Side-chain swaps in a nanobody against the cellobiose transporter subunit IIA

The target was subunit IIA of a bacterial phosphotransferase (PTS) transporter for cellobiose.

Target sequence: MDIEQVCFELICHVGEARSSFIDAIQQAKKGDFEQAATLMNSGLESFNLGHQVHAKLIQAEMEGMRDHLSLILIHAEDQMMSAENFKLLSGEFIDLYQRLAVMTDSR

Starting nanobody: QVQLVESGGGSVQAGGSLRLSCAASGNTFDIKAFGWFRQAPGKEREGVAALITDDGSAYYADSVKGRFTVSLDNAKNTVYLQMNSLKPEDTALYYCAASDFFIRDLSILLKHAAYWGQGTQVTVSA

Folding the sequences together gives this model.
Amino acid sequence: MDIEQVCFELICHVGEARSSFIDAIQQAKKGDFEQAATLMNSGLESFNLGHQVHAKLIQAEMEGMRDHLSLILIHAEDQMMSAENFKLLSGEFIDLYQRLAVMTDSR
Amino acid sequence: QVQLVESGGGSVQAGGSLRLSCAASGNTFDIKAFGWFRQAPGKEREGVAALITDDGSAYYADSVKGRFTVSLDNAKNTVYLQMNSLKPEDTALYYCAASDFFIRDLSILLKHAAYWGQGTQVTVSA
């Protein structure tokens, strides 16, 4: 197992997920709740792929392959945490914009 | 993975009542919305009612407002549809659906819900 390549793969997946979640918020802000839902589902798909890759790192650590901490490993973990936070917050922001649209008769 | 199983369908005379259940199992922690949909023979599937899981707020199609009530039992991960004052036009196959994020529009929920049940038949005779 190439730990650096696995970390890079994880960073890519969760970065893609976070980008989709942020874009979903912006579409909801514009009142495009259909596109916001599309982006949320896309982000959730990328996020789940990131979790599958992360499971490989956990399994390698349990099998005794944790001899090396590195900046890329630390970065992969903090990017996953960041994407998880945006997963939760994007849902809340989209809900807020949906409520506001009803109040202002904009959607 | 989430599995949804509907129950409680059957035959009833116009003016009667039925209560549908939808039991959710599997990884249900992240479910943010439940919805009920129906499809009559020869027609497209349409939204009936939905519920947001975190605050229990509910929304309804105009055709059922005042007659149907959606509710959630968090302890059992089960959503209910209480159908009162049933009409022959309510005859349909009723489906439960769920989403991993908050959706407050039946048309968007119909298109974007991640999980679907197999359906339970409701027949209302004149």
């Amino acid at each position: 197992m190439d730990i650096e390549q696995v970390c890079f793969e994880l960073i890519c997946h969760v970065g893609e997920a976070r980008s989709s979640f942020i874009d979903a918020i912006q579409q909801a802000k514009k009142g495009d709740f259909e596109q916001a839902a599309t982006l949320m589902n896309s982000g959730l798909e990328s996020f789940n792929l990131g979790h599958q890759v992360h499971a490989k790192l956990i399994q390698a650590e349990m099998e005794g392959m944790r001899d090396h901490l590195s900046l890329i490993l630390i970065h992969a973990e903090d990017q996953m945490m960041s994407a998880e936070n945006f997963k939760l917050l994007s849902g809340e922001f989209i809900d807020l914009y949906q409520r506001l649209a009803v109040m202002t008769d904009s959607r | 993975q989430v599995q949804l199983v509907e129950s409680g369908g059957g035959s009833v005379q116009a003016g009667g009542s039925l209560r549908l259940s939808c039991a959710a199992s599997g990884n249900t922690f992240d479910i943010k919305a439940f919805g009920w949909f129906r499809q009559a023979p020869g027609k497209e599937r349409e939204g009936v009612a939905a519920l947001i899981t975190d605050d229990g707020s509910a929304y309804y199609a105009d055709s059922v407002k005042g007659r149907f009530t959606v509710s959630l039992d968090n302890a059992k991960n089960t959503v209910y549809l209480q159908m009162n004052s049933l009409k022959p036009e309510d005859t349909a196959l009723y489906y439960c659906a769920a989403s991993d994020f908050f959706i407050r529009d039946l048309s968007i929920l119909l298109k974007h819900a991640a999980y679907w049940g197999q359906g339970t038949q409701v027949t209302v005779s004149a």

The site lay on two helical stretches of the target, one including Phe33, Glu34, Ala37, Met40, Asn41 and Leu44, the other running from Lys87 to Arg99. The nanobody met it mainly through CDR3, with aspartates from CDR1 and CDR2 nearby. Each chain is numbered sequentially, without an antibody scheme, and all swaps were in the nanobody. Every structure and binding effect described here was predicted by computation, not measured.

1. The first variant, F102S, replaced a CDR3 ring that rested on the target's Gly91 and Asp95, at a position whose backbone hydrogen-bonded to Gln98. It was a better predicted binder and became the running best. Ser102 gave up Gly91 but kept the other contacts, suggesting that a small polar group suited this acidic surface better than a ring.

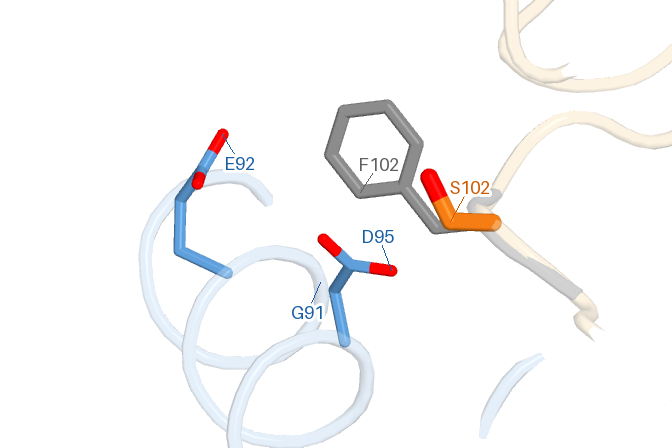
F102S beside target Gly91, Glu92 and Asp95, with the old side chain gray, the new one orange and target residues blue. These views use one predicted model apiece and draw its polar contacts as dashes; the text follows the consensus of the predictions, so the two can differ.

2. R104N/K111R/H112D altered three CDR3 residues. Arg104 had formed a salt bridge with the target's Asp95, Lys111 another with Glu34, and His112 had lain against Glu34, Ala37 and Thr38. The result was a far poorer predicted binder, with no reliable pose. Removing one positive charge and placing an acid near Glu34 may both have hurt.

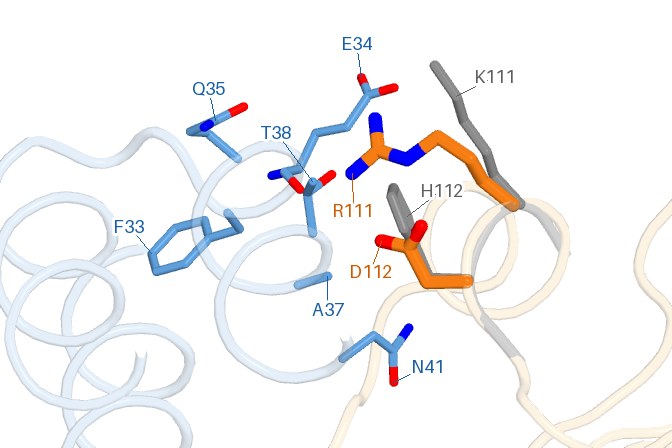
H112D and K111R on the earlier design's pose, near target Glu34, Ala37 and Thr38.

3. In D100I/I108Q/K111Y, the outgoing CDR3 residues had touched the target's Leu44, Phe33 and Glu34, respectively. This was a much poorer predicted binder and could not be placed confidently. Losing both a hydrophobic partner for Phe33 and a salt bridge was a plausible cause.

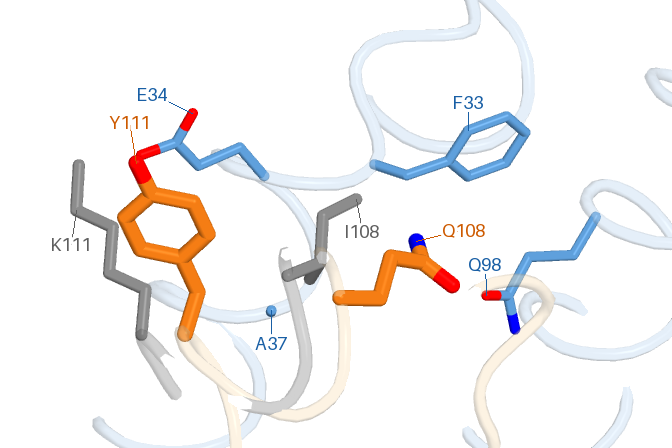
K111Y and I108Q on the earlier design's pose, near target Phe33 and Glu34.

4. F101Y added a hydroxyl to the CDR3 ring covering the target's Ala37, Met40, Asn41 and Leu44. It gave a poorer predicted binder. Tyr101 retained only Ala37 and Met40, while the nanobody's His112 gained a hydrogen bond to Asn41 but stopped packing against Glu34. Reduced coverage of the patch probably accounted for the loss.

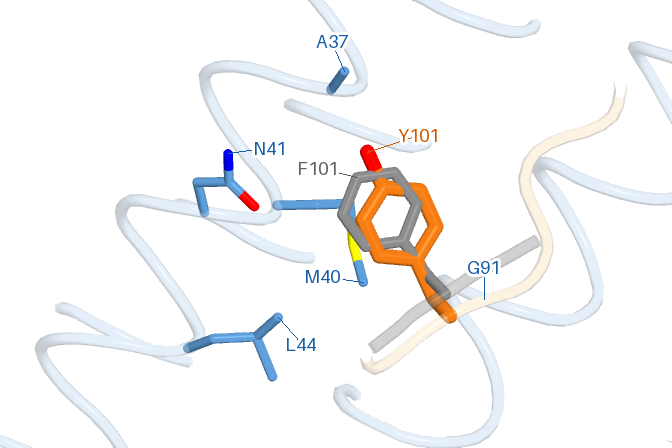
F101Y with target Ala37, Met40, Asn41 and Leu44.

5. L109F enlarged a CDR3 residue that had no stable contact with the target. Predicted binding was essentially unchanged, and the phenylalanine found no partner either.

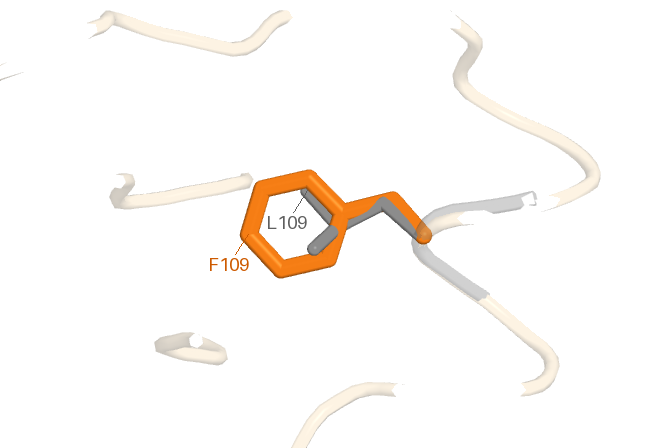
L109F, with no target residue near enough to draw.

6. S102F/I108L/H112L restored the original ring beside the target's Asp95 and changed the residues lying on Phe33 and on Glu34, Ala37 and Thr38. The variant was a far poorer predicted binder, and its pose shifted. Leu108 kept Phe33 and Phe102 kept Asp95, but the latter's bond to Gln98 disappeared, Leu112 only grazed the target, and the nanobody's Phe101 left Ala37 and Asn41. The loop seemed to have lost its seating.

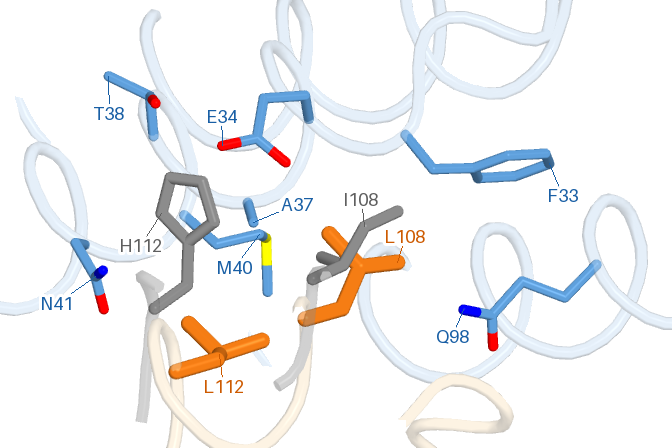
H112L and I108L near target Phe33, Glu34, Ala37 and Asn41.

7. A114L lengthened a CDR3 side chain that made no lasting target contact. It was neither a better nor a poorer predicted binder. Leu114 reached the target's Asn41 as the nanobody's Phe101 withdrew from it, so one contact apparently just replaced another.

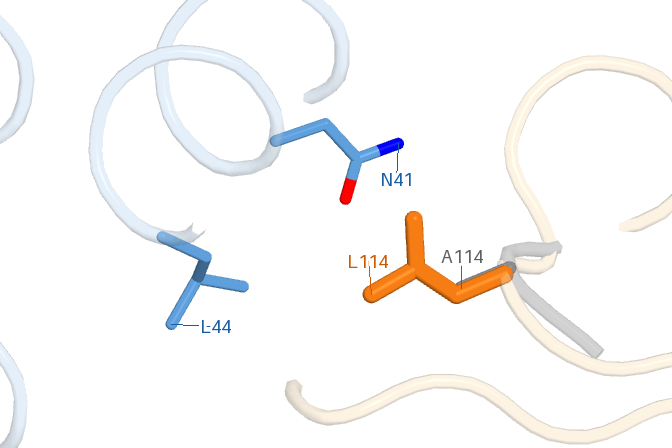
A114L beside target Asn41 and Leu44.

8. D55E/I103N/R104S changed Asp55 in CDR2 and Ile103 in CDR3, which only brushed the target's Arg99 and Gln98, together with Arg104, the partner of Asp95. A much poorer predicted binder resulted, without a dependable pose. The arginine had had the most contact to lose, making its removal the likeliest cause, though this was not isolated.

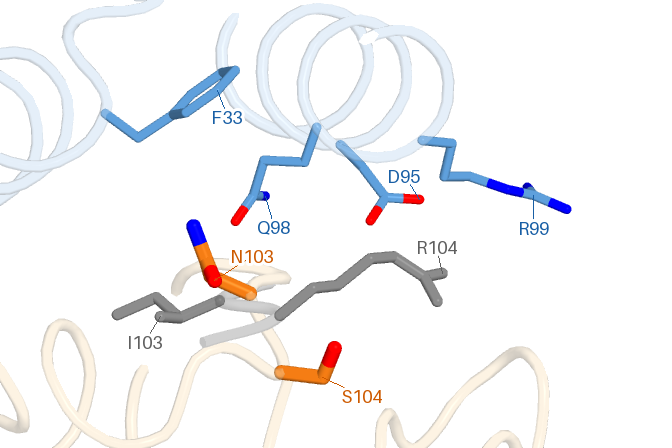
R104S and I103N on the earlier design's pose, near target Asp95, Gln98 and Arg99.

9. L110Q made a CDR3 position polar where the leucine had not engaged the target. The variant was about as good a predicted binder as the running best, and the glutamine likewise stayed out of the interface.

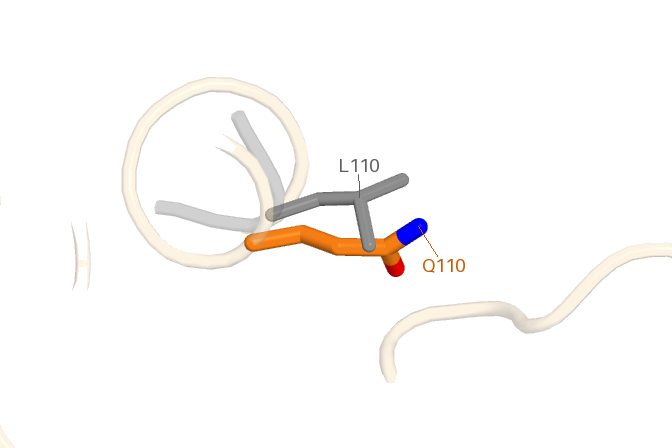
L110Q, with no target residue within drawing range.

10. F101H put a smaller, polar ring in place of the one on the target's Ala37, Met40, Asn41 and Leu44. It was a far poorer predicted binder. His101 kept Ala37 and Met40 and hydrogen-bonded to Asn41, but lost Leu44. The new bond apparently could not repay the lost hydrophobic packing.

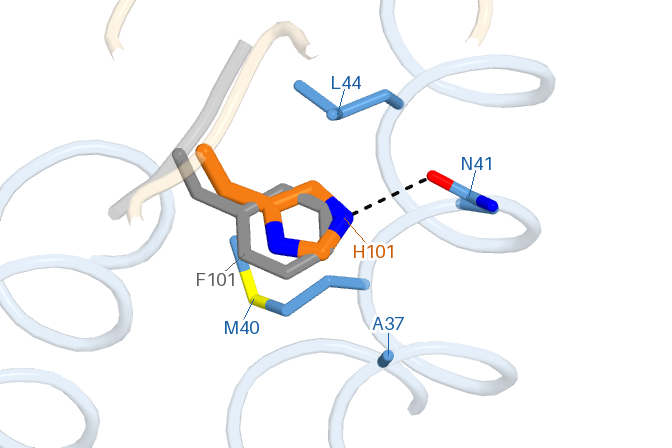
F101H against target Ala37, Met40, Asn41 and Leu44.

11. D54S/S99A/F101Y removed a CDR2 acid near the target's Glu92, changed a non-contacting CDR3 serine, and again altered the ring on Met40 and Leu44. Together they made a much poorer predicted binder. The pose moved, Tyr101 held only Leu44, and both backbone bonds to Gln98 vanished. Relief of the charge repulsion and new contacts, including a salt bridge from the nanobody's Asp100 to Lys87, seemingly did not compensate.

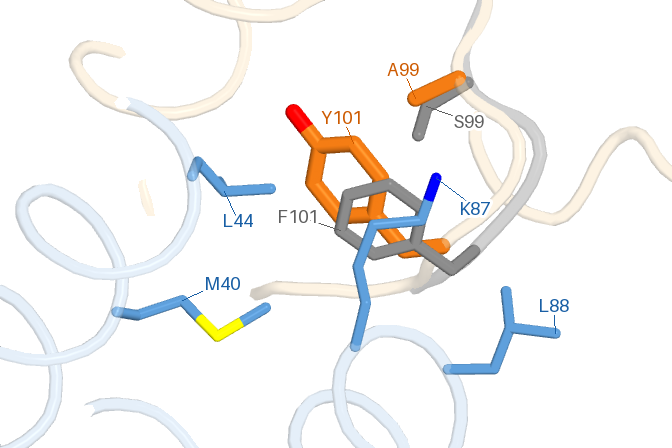
F101Y and S99A, with the old binder laid onto the new pose, near target Met40, Leu44 and Lys87.

12. F101V/S102K/H112I replaced the ring spanning the target's Ala37 to Leu44, the serine on Asp95 and the histidine beside Glu34. This was a poorer predicted binder. Lys102 formed salt bridges with Glu92 and Asp95, and Ile112 kept Ala37 and the backbone bond to Asn41. However, Val101 missed Leu44 and the nanobody's Arg104 no longer packed against Gln98 or Arg99, so the losses may have outweighed the added charge pairing.

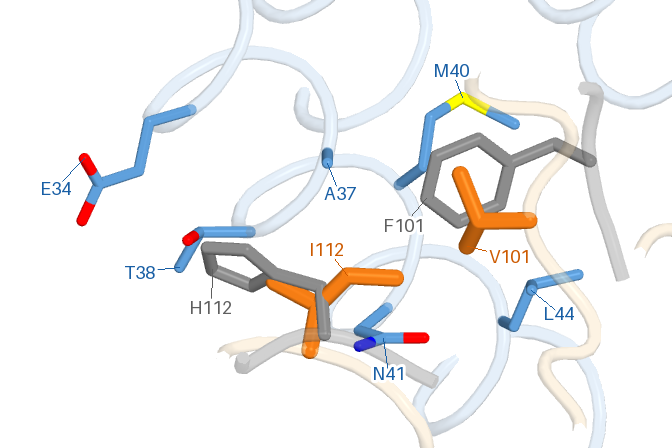
F101V and H112I near target Glu34, Ala37, Met40, Asn41 and Leu44.

13. H112L alone replaced the histidine that lay on the target's Glu34, Ala37 and Thr38 and bonded through its backbone to Asn41. The single swap yielded a far poorer predicted binder. Leu112 kept only Ala37, and in the shifted pose the nanobody's Phe101 slid toward Gly91 while Ser102 lost its bond to Gln98. Histidine thus appeared to position the whole loop.

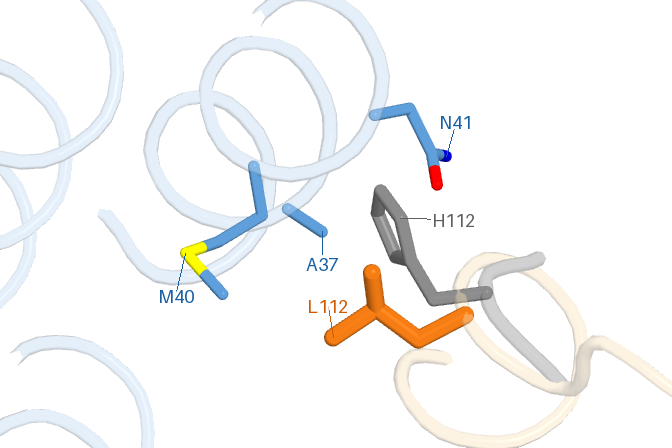
H112L, with the old binder laid onto the new pose, near target Ala37, Met40 and Asn41.

14. D100R/F101L/I103L changed two CDR3 residues touching the target's Leu44 and one skimming Gln98. The variant proved a much poorer predicted binder. Arg100 scarcely reached Leu44, Leu101 held only Ala37 and Met40, Leu103 remained marginal, and the nanobody's His112 lost its backbone bond to Asn41. Uncovering Leu44 probably contributed.

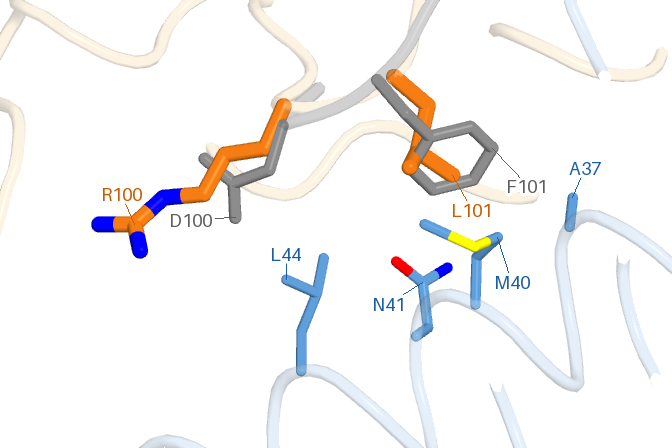
F101L and D100R beside target Ala37, Met40, Asn41 and Leu44.

15. I103K/R104Y/H112E exchanged the isoleucine near the target's Gln98, the arginine paired with Asp95 and the histidine against Glu34. It was a far poorer predicted binder, for which no trustworthy pose emerged. Tyrosine could not supply the salt bridge, and glutamate may have been repelled by Glu34.

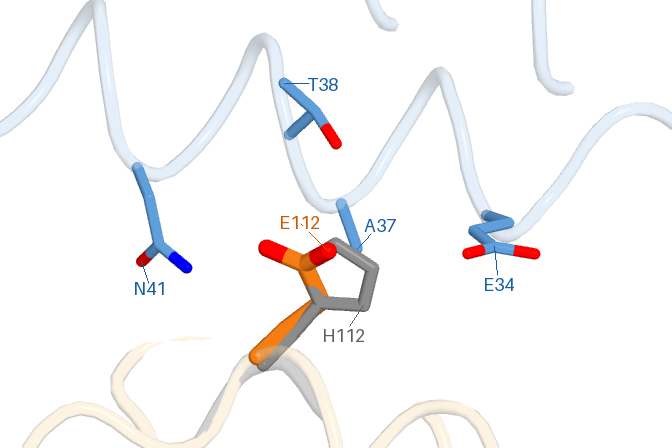
H112E on the earlier design's pose, near target Glu34, Ala37, Thr38 and Asn41.

16. D30N neutralized the CDR1 acid that formed a salt bridge with the target's Lys87. The swap left an equivalent predicted binder. Asn30 hardly met the lysine, which implied that the bridge had contributed little.

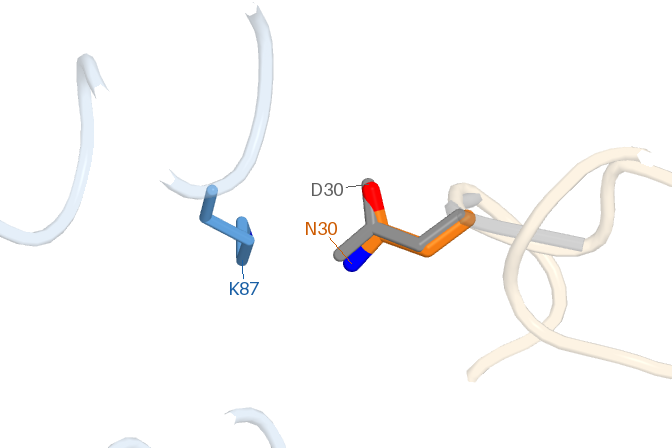
D30N beside target Lys87.

17. S102Y placed a large ring where serine had touched the target's Asp95 and bonded through its backbone to Gln98. A poorer predicted binder followed. Tyr102 kept both contacts, added Gly91 and hydrogen-bonded to Glu92. The contacts did not explain the decline, although it matched the earlier preference for serine over phenylalanine.

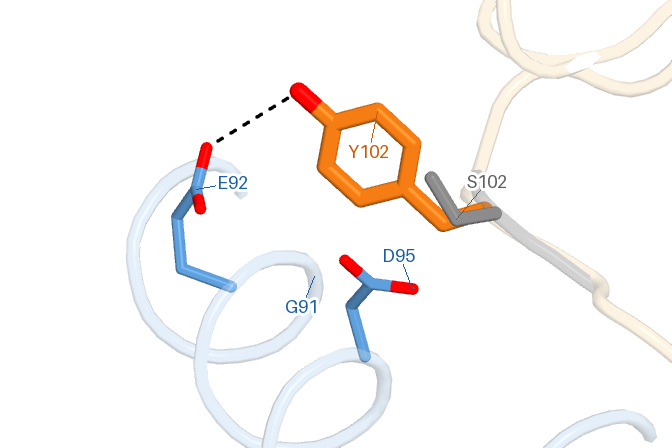
S102Y with target Gly91, Glu92 and Asp95.

18. S99N/D100F/F101Y changed consecutive CDR3 residues: the non-contacting serine, the aspartate on the target's Leu44, and the ring across Ala37, Met40, Asn41 and Leu44. The variant was a better predicted binder and became the running best. Asn99 made no stable contact, but Phe100 packed against Phe21, Met40, Leu44 and Lys87, while Tyr101 lay on Met40, Gly91 and Ile94. Since F101Y alone had been unfavorable, Phe100 may have taken over Leu44 and freed the tyrosine to reach the other helix, though neither S99N nor D100F was tested alone.

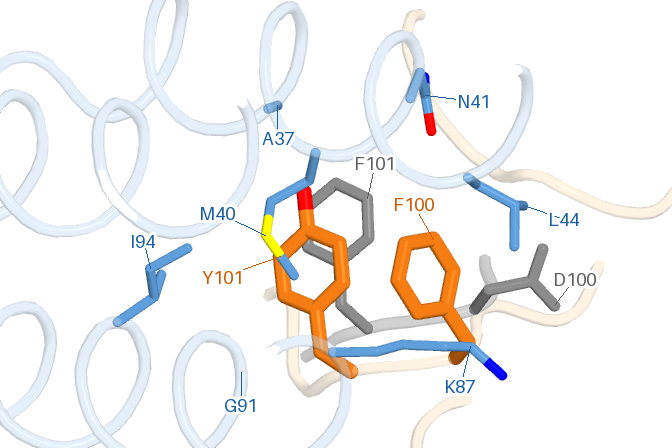
F101Y and D100F among target Met40, Leu44, Lys87, Gly91 and Ile94.

The best design overall therefore carried S99N/D100F/F101Y/F102S. It was a far better predicted binder than the starting nanobody, with a confidently modelled interface.

Final nanobody: QVQLVESGGGSVQAGGSLRLSCAASGNTFDIKAFGWFRQAPGKEREGVAALITDDGSAYYADSVKGRFTVSLDNAKNTVYLQMNSLKPEDTALYYCAANFYSIRDLSILLKHAAYWGQGTQVTVSA

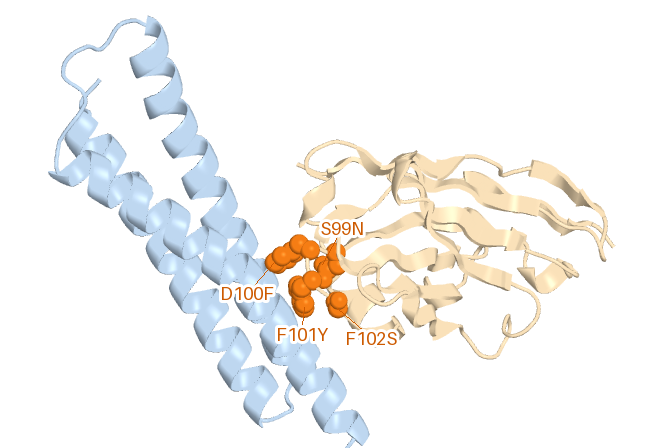
The final complex, with the target pale blue, the nanobody pale orange and side chains differing from the start as orange spheres.

Against this target, the predictions favored aromatic cover of the hydrophobic surface around Met40 and Leu44, best supplied by the nanobody's Phe100 and Tyr101 together, which extended it to Phe21 and Ile94. They favored a small serine at position 102 beside the target's Asp95, and histidine at 112 against Glu34, Ala37 and Thr38. They also supported keeping Arg104 paired with Asp95, Lys111 with Glu34 and the hydrophobic Ile108 on Phe33, although these were only ever changed in combination. Nanobody positions 30, 109, 110 and 114 tolerated the swaps tried. The predictions argued against rings at 102, leucine or acids at 112, smaller or more polar residues at 101 while 100 remained aspartate, and changes that disturbed the backbone hydrogen bonds to the target's Gln98 and Asn41.